Substitutions in a minibinder against a Dreissena polymorpha DDI1-type protein

The target was the aspartic peptidase DDI1-type domain-containing protein from Dreissena polymorpha.

Target sequence: MTPKEEGQSVVICQVRSDSMFRIHVTLGDGLVVQAVIDTAAEVTLVSDRVFKKIPGDIPVLEHVSVMTAGRDLCMKGAIVGPVKIEIGGQTFTEKVCVAQIEDSMLLGLDFMRKHGIKIDIPRSTISIRDTVVSMSEEVVSDCLRVA

Starting binder sequence: SKEYEREIIKQLAQMIKNAAVLVEEGLPTEASVDAEAEYLVRKFPELDKEELKRYVRGAIRLYRENPEELEKIVEEVSKAKSVEEAFELMKKLL

Predicted complex (target, then binder):
Amino acid sequence: MTPKEEGQSVVICQVRSDSMFRIHVTLGDGLVVQAVIDTAAEVTLVSDRVFKKIPGDIPVLEHVSVMTAGRDLCMKGAIVGPVKIEIGGQTFTEKVCVAQIEDSMLLGLDFMRKHGIKIDIPRSTISIRDTVVSMSEEVVSDCLRVA
Amino acid sequence: SKEYEREIIKQLAQMIKNAAVLVEEGLPTEASVDAEAEYLVRKFPELDKEELKRYVRGAIRLYRENPEELEKIVEEVSKAKSVEEAFELMKKLL
Repeated sequence: MTPKEEGQSVVICQVRSDSMFRIHVTLGDGLVVQAVIDTAAEVTLVSDRVFKKIPGDIPVLEHVSVMTAGRDLCMKGAIVGPVKIEIGGQTFTEKVCVAQIEDSMLLGLDFMRKHGIKIDIPRSTISIRDTVVSMSEEVVSDCLRVA
Repeated sequence: SKEYEREIIKQLAQMIKNAAVLVEEGLPTEASVDAEAEYLVRKFPELDKEELKRYVRGAIRLYRENPEELEKIVEEVSKAKSVEEAFELMKKLL
């Protein structure tokens, strides 16, 4: 039972739509994809299908297990790099994790902390160094319960 | 220079090849088309962004209809001997 207080009884049963903000990211020398801005991801992840299409030879550095959010599932992954990442004309060189994820790419907290990313929700933008980049928004329904 | 010209050709081939990725990743949108073209004009300012967008749109359409034909055009463009030849080959996308 959700913690509801005395007074008026309120049952909240709603389809909660999570807004997922996305930006265009270029990987390697020219592969444009969208990355989800994902503050819940500790590491930056690229899908294995996208990784296979990044131009150039990108070494696999380490094999890892990846725990998926919201489920106790473990999947195979790999740390790879260096990968050239371009956002808003700004170039970065990073290690990323490759796994069988549904999205093309998740831009995680590791990247955001390292590069001082600022997120402006009302304007749907991020700031990277001195460049402002527009995010697009996709609404995803993922919950029917209030925990 | 000859190396500069070869880099343009390489990036044109990659741009139209990326159309397949856009479709496969659910991103065949005008915003994605714009992003592909913008990447090239940022590197090669002499290129016409609106012309590049038309090629990306054509590549998306062709991939949906006949992905093997897009792959063939990508290979032909990648082997072009000049930027002019590459653009001539890409007219097949229009």

All structures and outcomes were computed rather than measured, with each substitution judged by how a model rated the predicted interface.

The first candidate changed Glu36 to Gln in the binder's second helix, and the modelled interface improved greatly. Both side chains rested against the target's Val32. Nearby, binder Tyr39 gained a hydrogen bond and Lys43 a salt bridge to the target's Asp29, while binder Glu25 stopped packing against target Arg49. Glutamine keeps the shape of glutamate without its charge, which probably suited a surface with an acidic residue close by. This became the current lead.

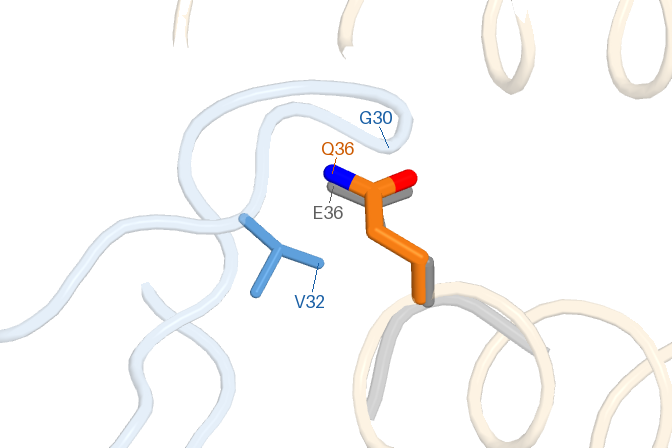
Glu36 to Gln beside target Gly30 and Val32, with the old side chain gray, the new one orange and target residues blue. The close-ups each come from a single predicted structure, whose polar contacts are dashed; the discussion ignores those that don't recur across predictions.

Ala31 to Glu, in the binder's second helix, left the predicted binding about the same. Either residue only grazed the target's His24, so the position seemed peripheral enough to take a longer, charged side chain. Alanine was kept.

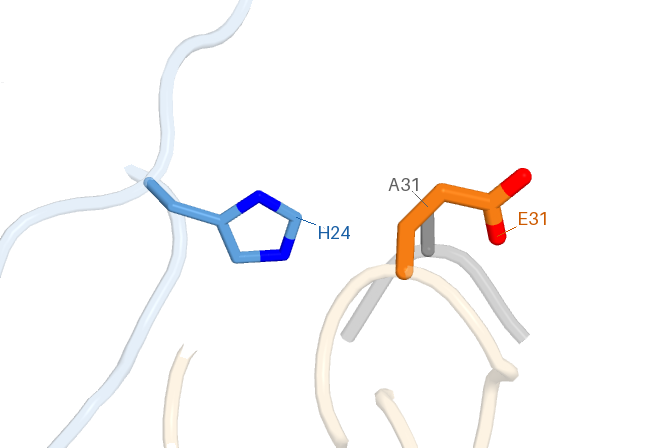
Ala31 to Glu, shown with target His24.

With Glu25 to Tyr in the first helix, the binder was far less likely to bind, by the model. The glutamate had formed a salt bridge with the target's Arg49, lain against Val50 and hydrogen-bonded to Ser104. The variant could not be placed with confidence, so its contacts were unknown. A bulky, neutral ring presumably could not replace a carboxylate between these polar partners, and the substitution was dropped.

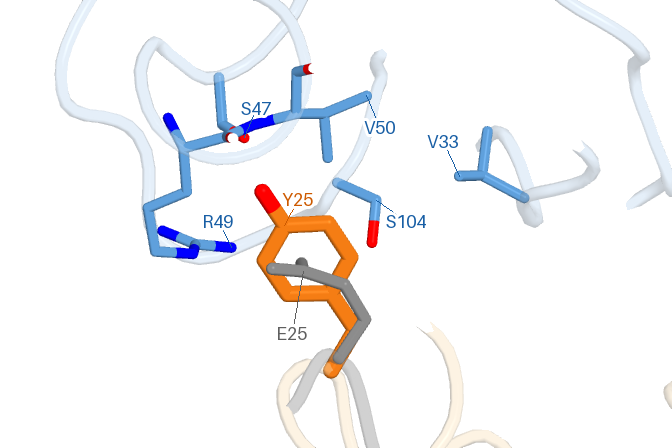
Glu25 to Tyr, laid onto the earlier design's pose, with target Val33, Ser47, Arg49, Val50 and Ser104.

Changing the binder's Gln36 to His made no appreciable difference to the modelled interface. Histidine stayed against the target's Val32 and formed a hydrogen bond to its backbone. Elsewhere, binder Ser32 lost its hydrogen bond to target His24, and binder Arg42 came away from target Gly89. Another polar, largely neutral residue appeared acceptable here, but the current lead retained glutamine.

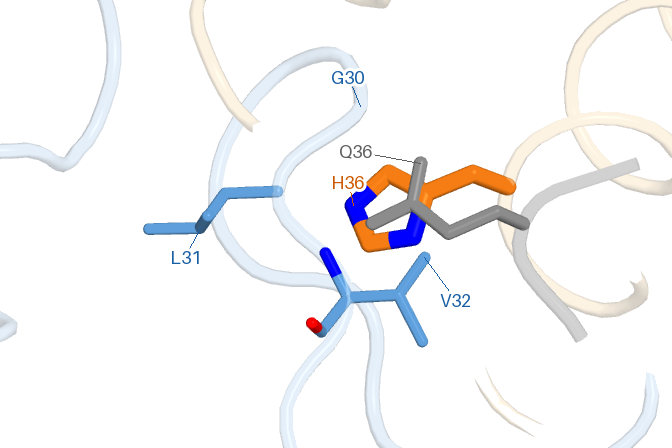
Gln36 to His, with target Gly30, Leu31 and Val32.

The next candidate took Ala35 to Leu in the binder's second helix and was predicted to bind much more weakly. Alanine had sat against the target's His24, and leucine reached Val32 as well. The surrounding contacts shifted: binder Asn18 gained a hydrogen bond to the backbone of target Asp29, but Gln11 lost one to that residue and Tyr39 left target Thr26. The larger side chain may have pushed the helix out of position. It was not kept.

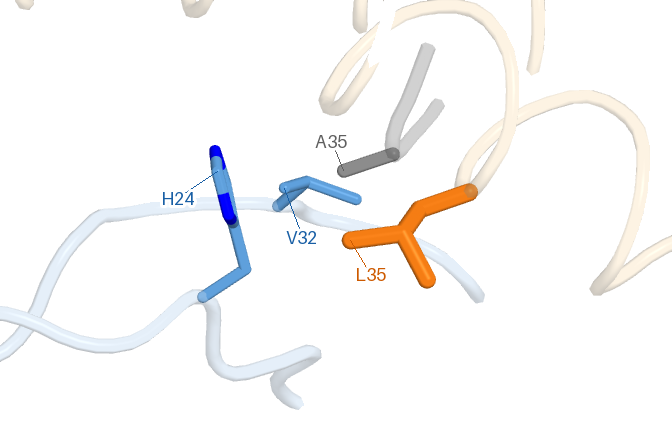
Ala35 to Leu, with target His24 and Val32.

After Leu22 to Lys in the binder's first helix, the modelled interface deteriorated sharply. Neither residue did more than brush the target's Val32, although the hydrogen bond from binder Ser32 to target His24 disappeared. These contacts explained little of so large an effect. Leucine may have supported the binder's own helix packing, and it stayed.

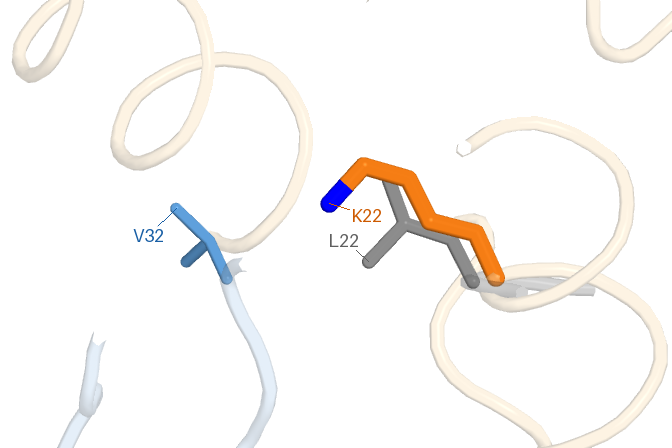
Leu22 to Lys, shown with target Val32.

Leu27 to Gln, in the loop between the binder's first two helices, made binding more likely, by the model. Leucine had lain against the target's Val33 and Gln34. Glutamine gave up Val33 but stayed on Gln34, adding hydrogen bonds to that residue's backbone and to target Ser104. An amide can pair with polar groups that a hydrocarbon only covers, which plausibly explained the gain. This candidate became the current lead, carrying Gln27 and Gln36.

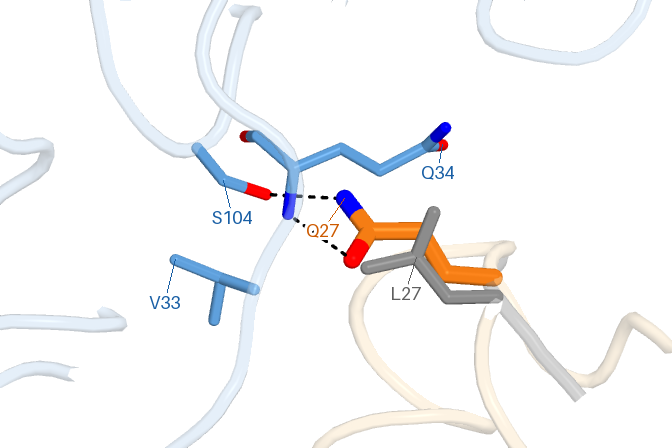
Leu27 to Gln, with target Val33, Gln34 and Ser104.

When the binder's Gln36 was changed to Trp, predicted binding became far weaker. In the current lead, glutamine packed against the target's Val32 and hydrogen-bonded to the backbone of Gly30. Tryptophan spread across Gly30, Leu31 and Val32 without that bond. Since histidine had been tolerated, the likely problem was a ring too large to sit well and pair with the backbone. Glutamine remained.

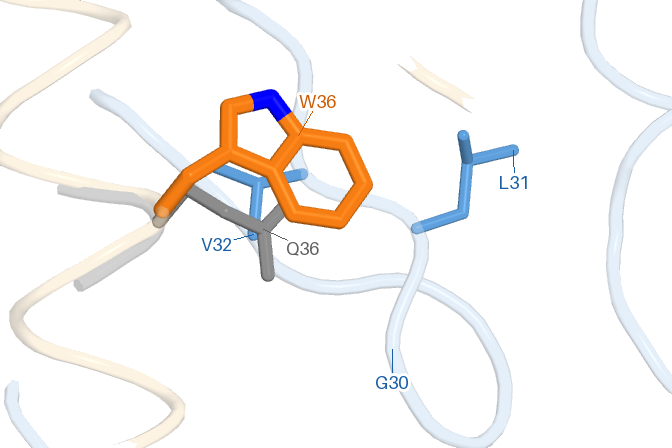
Gln36 to Trp, with target Gly30, Leu31 and Val32.

Tyr39 to Thr, in the binder's second helix, gave a candidate about as likely to bind as the current lead, by the model. The tyrosine had covered the target's Thr26, Gly30 and Glu86, whereas threonine hydrogen-bonded to Thr26 and touched Val32. The new contacts may have compensated for the lost ring. With no clear gain, tyrosine was retained.

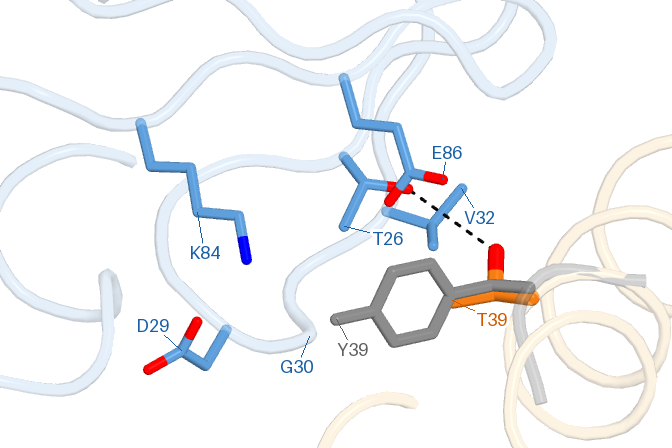
Tyr39 to Thr, with target Thr26, Asp29, Gly30, Val32, Lys84 and Glu86.

Changing Asn18 to Val in the binder's first helix made the modelled interface much worse. Valine preserved the packing against the target's Leu31 but could not make asparagine's hydrogen bond to the backbone of Gly30. A new contact between binder Tyr39 and target Val32 did not offset the change. The backbone bond appeared important, though valine's poor fit in helices could also have contributed. Asparagine stayed.

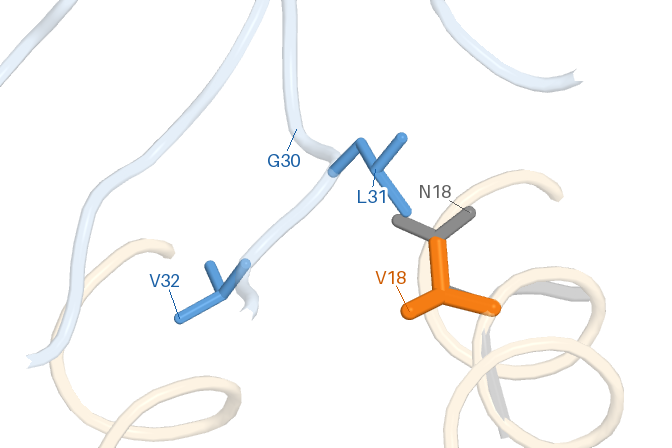
Asn18 to Val, with target Gly30, Leu31 and Val32.

In the binder's loop, Gln27 to Ile led to much weaker predicted binding. Glutamine's packing on the target's Gln34 and its hydrogen bonds to the Gln34 backbone and Ser104 all vanished, and isoleucine found no lasting contact of its own. Together with the earlier leucine, this suggested that the site preferred a flexible polar side chain to a hydrophobic one. The current lead was unchanged.

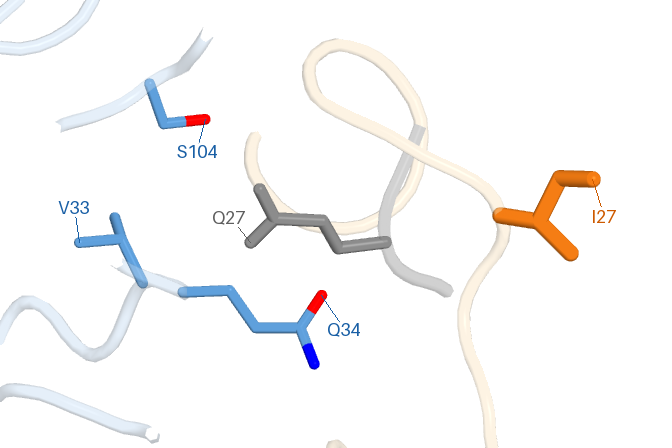
Gln27 to Ile, with target Val33, Gln34 and Ser104.

The candidate with binder Ala35 changed to Ile was far less likely to bind, by the model. Isoleucine still met the target's His24, but binder Gln11 lost its hydrogen bond to the backbone of target Asp29, and binder Gln27 lost its bonds to target Gln34 and Ser104. As with leucine, extra bulk seemed to disturb contacts well away from the substitution. It was discarded.

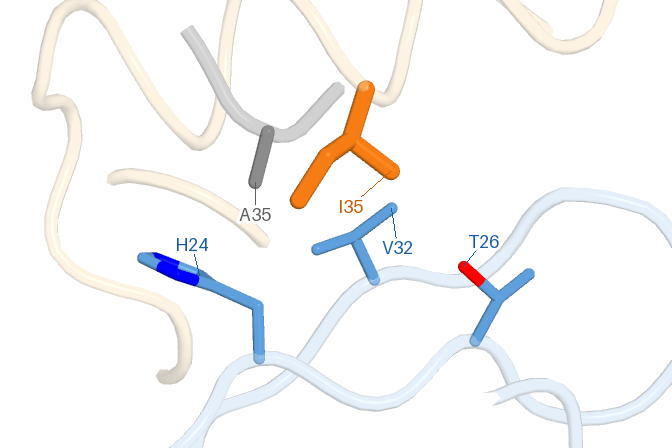
Ala35 to Ile, with target His24, Thr26 and Val32.

Gly26 to Trp, in the binder's loop, caused a large deterioration in the modelled interface. Glycine had made no consistent contact, while tryptophan settled on the target's Val33 and Gln34. Small gains appeared around target Gly30 and Val32, but the neighboring binder Gln27 lost its hold on Gln34 and Ser104. The ring probably displaced that glutamine, and losing glycine may also have strained the turn. Glycine was kept.

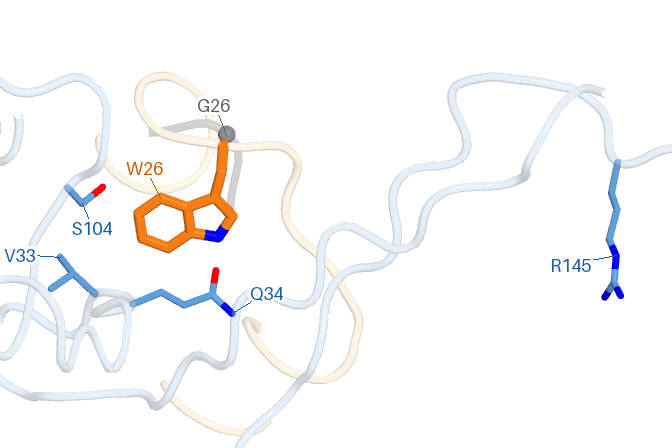
Gly26 to Trp, with target Val33, Gln34, Ser104 and Arg145.

Shortening Gln11 to Asn in the binder's first helix left the modelled interface essentially unchanged. Glutamine had hydrogen-bonded to the backbone of the target's Asp29, and asparagine made no persistent contact. That bond therefore seemed dispensable, and its loss was unlikely to explain the isoleucine result at position 35. The current lead kept Gln11.

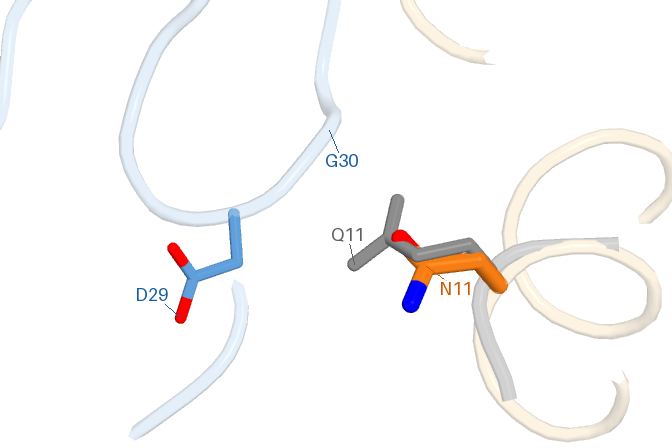
Gln11 to Asn, with target Asp29 and Gly30.

With Ala35 to Asn, the binder was predicted to bind more weakly. Asparagine kept the packing against the target's His24 and added a hydrogen bond to it. The penalty was milder than for leucine or isoleucine, but all three were larger than alanine, pointing to limited room whatever the polarity. Alanine remained.

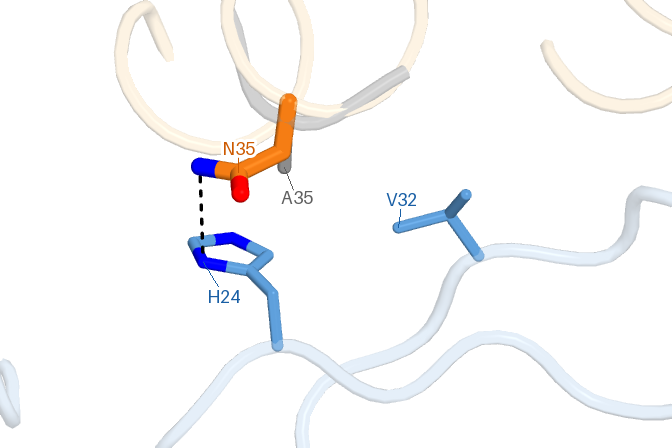
Ala35 to Asn, with target His24 and Val32.

Glu38 to Gln, in the binder's second helix, gave a candidate predicted to bind more tightly. Neither side chain had a stable contact with the target. Binder Gln36 moved its backbone hydrogen bond from target Gly30 to Val32, binder Tyr39 gained packing on Val32, and binder Gln14 came against Gly30. The effect was apparently indirect, perhaps from less negative charge near the target's Asp29 and Glu86, though the contacts did not establish this. The substitution was carried forward.

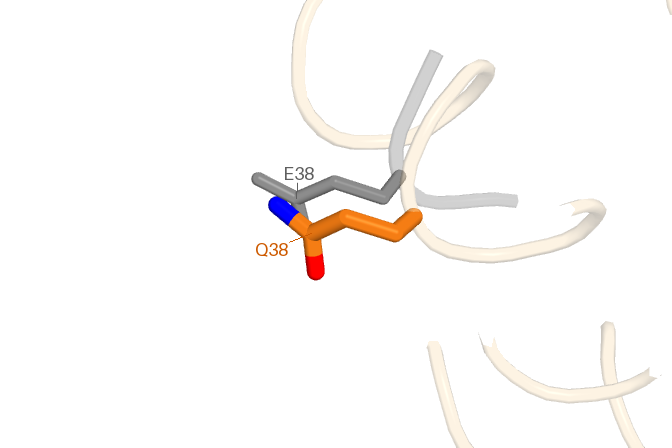
Glu38 to Gln, with no target residue close enough to be drawn.

That candidate was the best overall, combining Leu27 to Gln, Glu36 to Gln and Glu38 to Gln. Its interface was predicted with confidence, and it was far more likely to bind than the starting design, by the model.

Final binder sequence: SKEYEREIIKQLAQMIKNAAVLVEEGQPTEASVDAQAQYLVRKFPELDKEELKRYVRGAIRLYRENPEELEKIVEEVSKAKSVEEAFELMKKLL

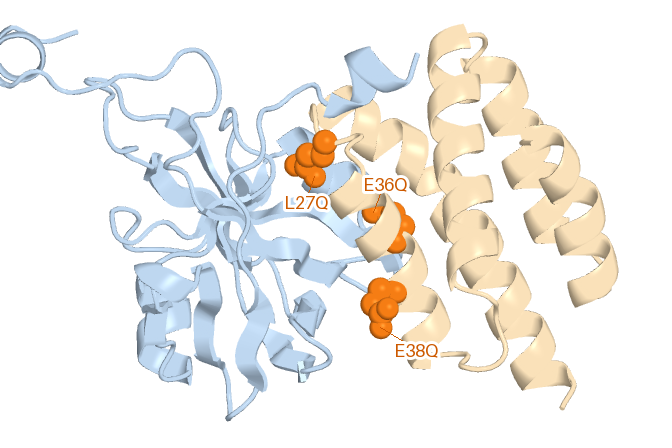
The whole final complex, with the target pale blue, the binder pale orange and the side chains that differ from the start as orange spheres.

For this target, the predictions favored polar side chains that pair with the exposed backbone from Gly30 to Gln34. On the binder, these were Asn18 at target Gly30, Gln27 at target Gln34 and Ser104, and Gln36, or comparably histidine, at target Val32. They also favored acidic Glu25 facing target Arg49, a small Ala35 against target His24, Gly26 in the loop, Leu22 in the first helix and neutral glutamine at 38. Binder Lys10 and Lys43 formed modelled salt bridges with target Asp29, as did Arg42 with target Glu86, though these were not varied. Binder positions 11, 31 and 39 each tolerated the alternative tried. The predictions argued against negative charge at 36 and 38, lysine at 22, larger residues at 35, hydrophobic replacements at 18 and 27, and bulky aromatics at 25, 26 and 36, even where these covered more of the target.